Q: What is the target?

A: It is a NodB homology domain-containing protein from Paenibacillus, possibly just one domain of it. The site is mostly loops, with a helix along one side, and offers aromatic, aliphatic and acidic side chains.

Q: The binder is a nanobody, numbered sequentially along its chain.

Target: MTNAFYRDQVAVLMYHHVHATDEGGITITPQLFKEQISHLQKLGYHFISLHQFKHYLNGSHIPHNAVLLTFDDGYESVYENVYPFLKQQHIPMVNFIMTETLPQVPHLPPTMTTQQLSIMSKETDLVENQSHTDALHHKTNNDDPDGDAYFTSKLPTSNGTIETDEQYHTRIVDDAKRSREQLHPVNKHAVDVVAYPFGIYTDTAIQYYQEGGFKYGFTIVETMATRQADLMKIPRINAGSPWITPGDLHDIIQSKIVS

Starting nanobody: QVQLQESGGGTVQPGGSLKLSCSAAPERIKFLQGMGWFRQAPGQEREFVAGIFLLFGFTYYADSVKGRFTISRDNAMNAVYLQMNSVKAEDTAVYYCAAAPNLAHVKDEEKMDYWGQGTQVTVSS

What are the comparisons based on?

A: All structures and binding effects here are computed, and none is measured. Each mutant is compared with the parent sequence, meaning the best design so far.

Q: What does K30R/Y60D/P101K/K107R do? The binder's K30 lies against target W243 and forms a salt bridge with D248. Y60 rests on target P145, P101 grazes K256, and K107 pairs with D146.

A: Predicted binding is reduced, and the mutant has no reliable pose. Both arginines keep a positive charge, whereas Y60D puts an acid near target D146 and P101K a base near K256. Repulsion is plausible, but the substitutions cannot be judged separately.

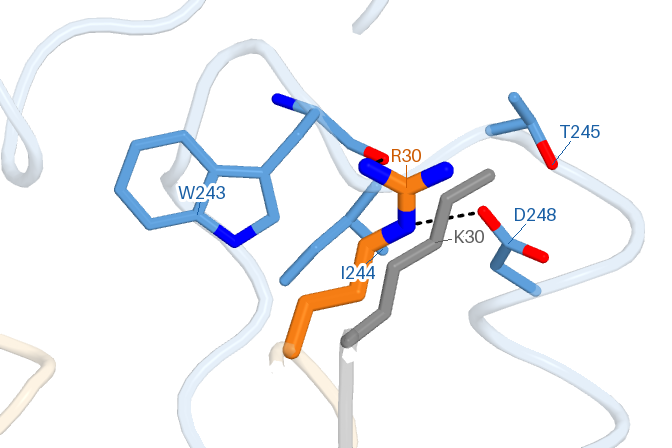
K30R near target W243 and D248, with the old side chain gray, the new one orange and target residues blue. Dashes in these pictures mark polar contacts in a single prediction; the text counts only contacts that most of the models share.

Q: And F31Y/F56G/Y60W/K107R? Binder F31 leans on the target helix at D251 and I252, F56 on I26 and Y60 on P145, while K107 pairs with D146.

A: This mutant ranks worse, and its placement is uncertain. Removing the F56 ring may cost hydrophobic contact, though the other substitutions could also contribute.

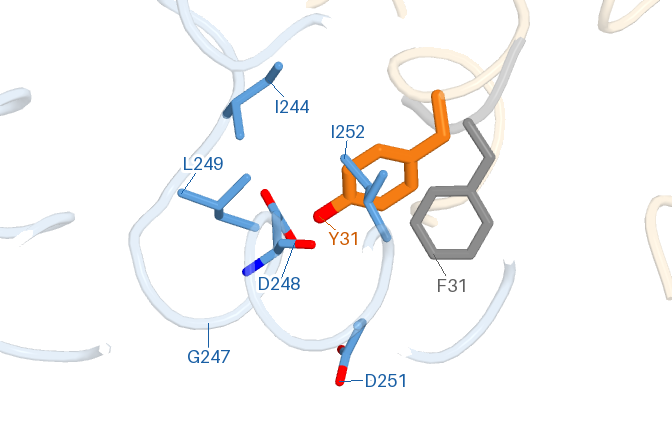
F31Y laid onto the earlier design's pose, near target D248, D251 and I252.

Q: What about G57D alone? This CDR2 glycine makes no lasting contact with the target.

A: It is a far better predicted binder and becomes the parent sequence. D57 only brushes target G24 and G25. Elsewhere, the binder's K30 gains a backbone hydrogen bond with W243 and F31 reaches D248, while L55 leaves N238. So light a touch hardly explains the gain; aspartate may also settle the shape of CDR2.

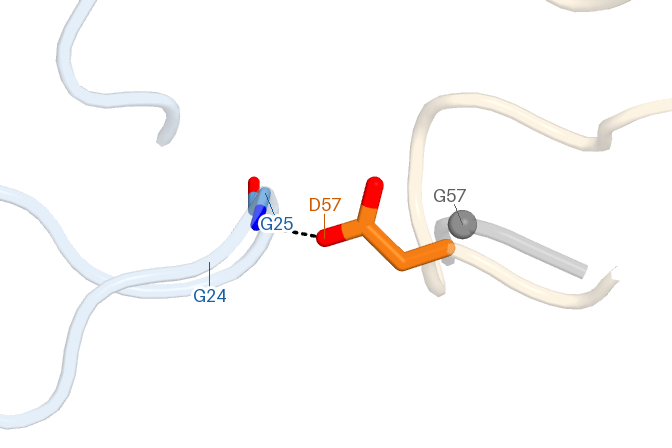
G57D beside target G24 and G25.

Q: How does F53R/D57G/N102D/K111A fare? Binder F53 sits against target I220, D57 skims G24 and G25, and N102 skims V221, E222 and K256. K111 has no regular partner.

A: Computed binding goes down sharply, with no dependable pose. The mutant undoes the helpful aspartate and brings a charge to hydrophobic I220, and either could matter.

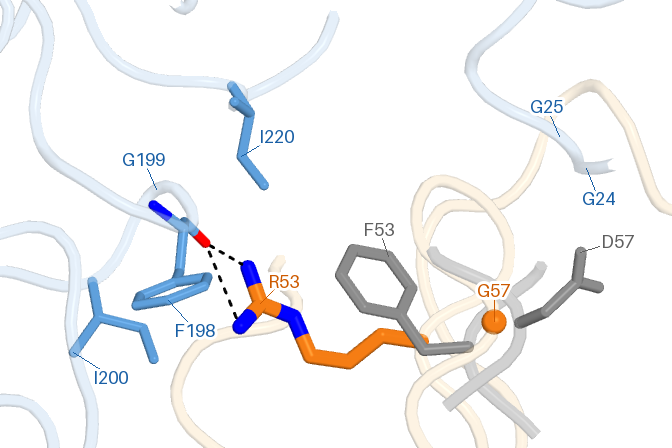
F53R and D57G with target G24, G25, F198 and I220.

Q: Take F53G/F56H/F58L/P101I. In the parent sequence, F53 meets target I220, F56 meets I26 and F198, and F58 meets P145 and F198. P101 just reaches K256.

A: It ranks far worse and cannot be placed with confidence. Three CDR2 phenylalanines go at once, which probably strips away much of the nonpolar surface facing the target.

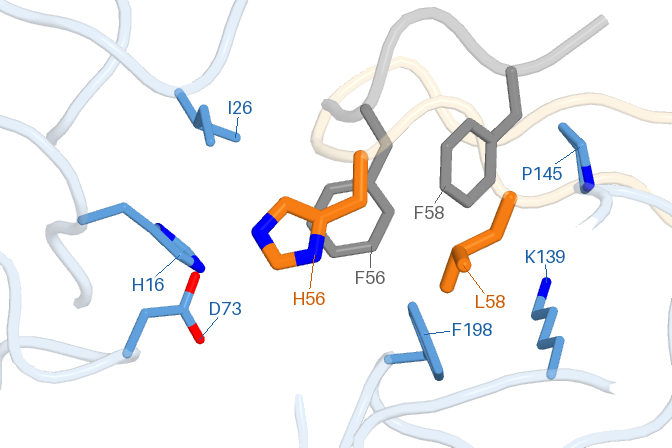
F56H and F58L among target I26, P145 and F198.

Q: What happens with F53K/L55M/F56D/Y60I? Binder F53 contacts target I220, L55 contacts I26, F56 lies against I26 and F198, and Y60 against P145 and D146.

A: The result is a much poorer predicted binder without a settled pose. Charges at 53 and 56 would be costly to bury against these hydrophobic residues, although neither is tested alone here.

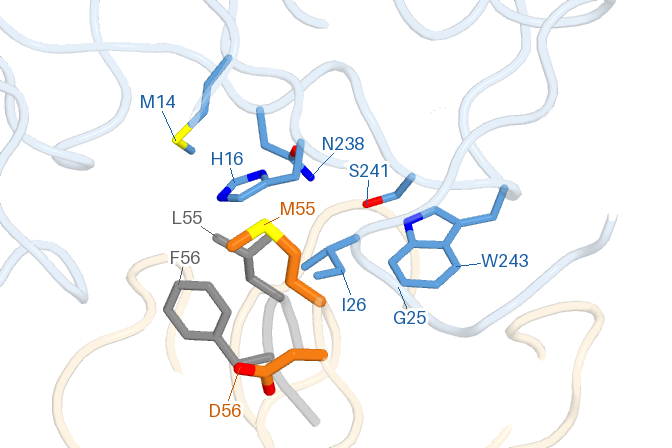
L55M and F56D near target M14, H16 and I26.

Q: And F56N by itself, replacing the ring that touches target I26 and F198?

A: Predicted binding is greatly reduced, and no trustworthy pose emerges. This isolates position 56: a small polar amide probably cannot cover those side chains as a ring does.

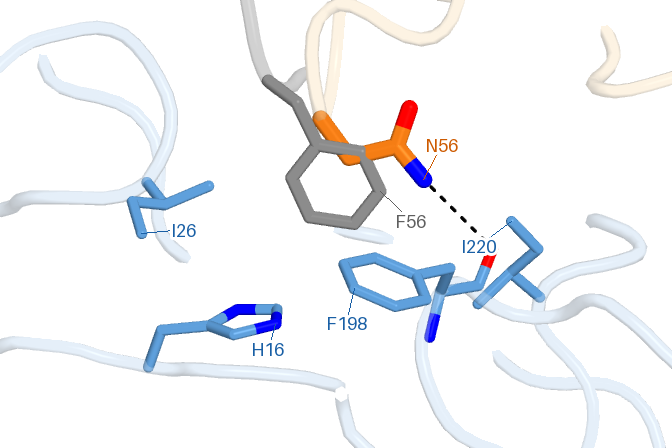
F56N with target H16, I26, F198 and I220.

Q: What does Y60T do? The binder's tyrosine rests on target P145 and D146.

A: It ranks worse. T60 hydrogen-bonds to D146 but no longer covers P145, and CDR1 loses both the K30 backbone bond with W243 and the F31 contact with D248. The new bond apparently does not make up for the ring's broad surface.

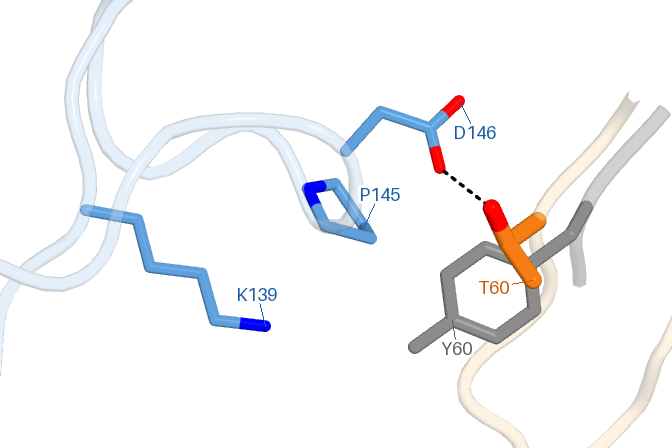
Y60T beside target K139, P145 and D146.

Q: How about D57V, where the binder's aspartate lightly touches target G24 and G25?

A: Computed binding goes down steeply, and the pose becomes uncertain. Valine is branched and nonpolar, so it may distort the CDR2 turn or sit badly against exposed target backbone.

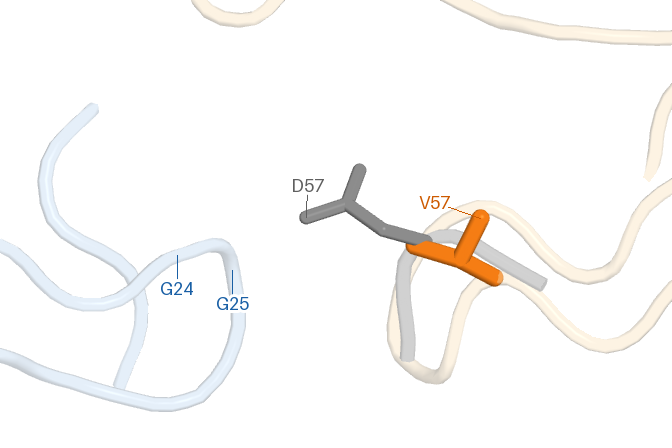
D57V next to target G24 and G25.

Q: Consider L54F/L103V/M112Y. Binder L54 grazes target G25 and W243, while L103 and M112 in CDR3 have no stable target contact.

A: Predicted binding is greatly improved, making this the new parent sequence. F54 settles against W243 and L55 gains target H16, though the K30 backbone bond with W243 disappears. V103 and Y112 remain without steady partners. Contact between the aromatic rings is an attractive explanation, but the CDR3 substitutions could help indirectly.

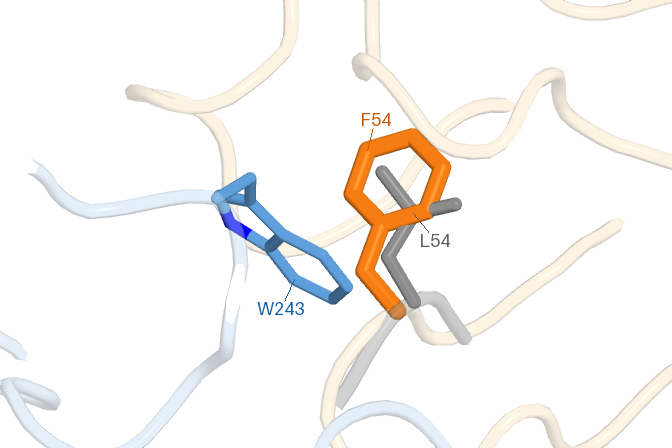
L54F beside target W243.

Q: What of R28L/K30P/F56Y/A100M? Binder K30 touches target W243 and pairs with D248, and F56 lies against I26 and F198. R28 and A100 make no consistent contact.

A: This mutant is a better predicted binder, and all four substitutions carry forward. P30 fits against D248 and I252, Y56 keeps I26 and F198, and L28 and M100 have no regular partners.

The surroundings shift too. Binder I29 reaches W243, N75 reaches E23, and Q33 hydrogen-bonds to E222 instead of the I220 backbone. L55 leaves H16, and N102 loses a bond to the E222 backbone. Proline may stiffen CDR1, but the credit belongs to the set, in which the K30 salt bridge is dispensable.

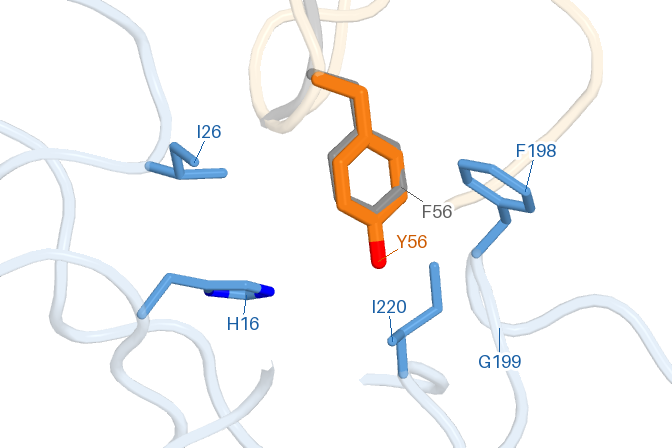
F56Y with target H16, I26, F198 and I220.

Q: And P30S/F54R/D57P? Binder P30 contacts target D248 and I252, F54 contacts W243, and D57 now hydrogen-bonds to the G25 backbone.

A: It ranks far worse, with no convincing placement. Proline cannot supply the aspartate's side-chain bond, arginine replaces an aromatic partner of W243, and serine loosens CDR1. Any of these might be responsible.

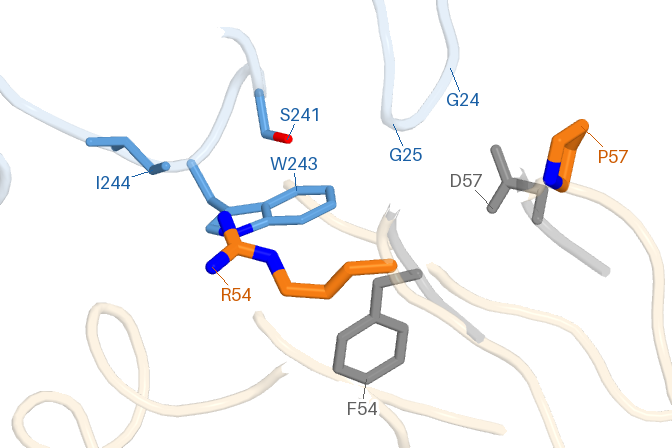
F54R and D57P laid onto the earlier design's pose, near target G24, G25 and W243.

Q: How does F53T/Y56H/V103I compare? Binder F53 and V103 both touch target I220 in the parent sequence, and Y56 spans I26 and F198.

A: Predicted binding is reduced. T53 loses I220, and H56 keeps F198 but not I26. I103 still meets I220, and L55 picks up target M14. The smaller, more polar residues at 53 and 56 probably leave this hydrophobic surface less well covered.

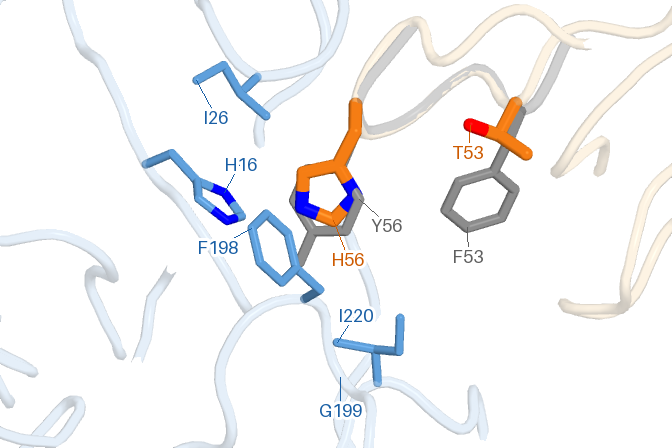
Y56H and F53T with target I26, F198 and I220.

Q: What about Q33H/D57G/F58D/E110D? Binder Q33 hydrogen-bonds to target E222 and D57 to the G25 backbone. F58 lies against K139, P145 and F198, while E110 has no steady partner.

A: It is a poorer predicted binder. H33 keeps a bond to E222 and leans on it, but G57 loses contact and D58 retains only P145. Binder F53 leaves I220, and N75 loses E23 and a bond to the G24 backbone. L55 regains H16 and K107 pairs with D146, evidently without compensating. The losses at 57 and 58 are plausible causes, though neither is isolated.

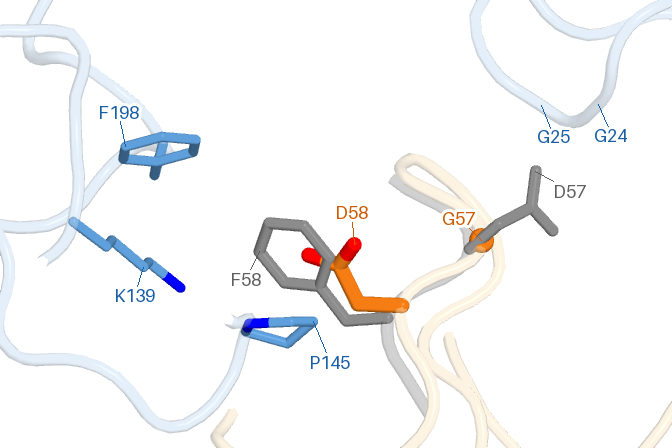
F58D and D57G with target G24, G25, K139, P145 and F198.

Q: Which design is best overall?

A: The one carrying R28L/K30P/L54F/F56Y/G57D/A100M/L103V/M112Y. It ranks far better than the start, and its interface is predicted with confidence.

Final nanobody: QVQLQESGGGTVQPGGSLKLSCSAAPELIPFLQGMGWFRQAPGQEREFVAGIFFLYDFTYYADSVKGRFTISRDNAMNAVYLQMNSVKAEDTAVYYCAAMPNVAHVKDEEKYDYWGQGTQVTVSS

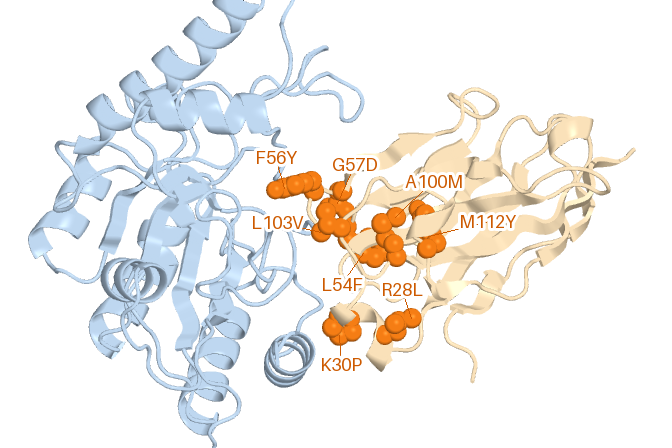
The final complex, with the target pale blue, the binder pale orange and side chains that differ from the start as orange spheres.

Q: What does this target want from a binder?

A: The predictions favor a largely aromatic CDR2. Binder F53 covers target I220 alongside V103, F54 meets W243, and L55 holds I26 through both side chain and backbone. Phenylalanine or tyrosine at 56 spans I26 and F198, F58 covers K139, P145 and F198, and Y60 rests on P145 and D146. Within this loop they favor aspartate at 57, which can hydrogen-bond to the G25 backbone. Single substitutions support the choices at 56, 57 and 60; the rest are less certain.

In CDR1, the best design sets nonpolar I29 against W243, P30 and F31 against the helix around I252, and polar Q33 against E222. Framework R73 and M77 also meet W243, and N75 contacts E23, G24 and P242.

The predictions argue against asparagine at 56, valine or glycine at 57, and threonine at 60. More tentatively, they disfavor replacing the rings at 53, 54, 56 or 58 with small or charged side chains.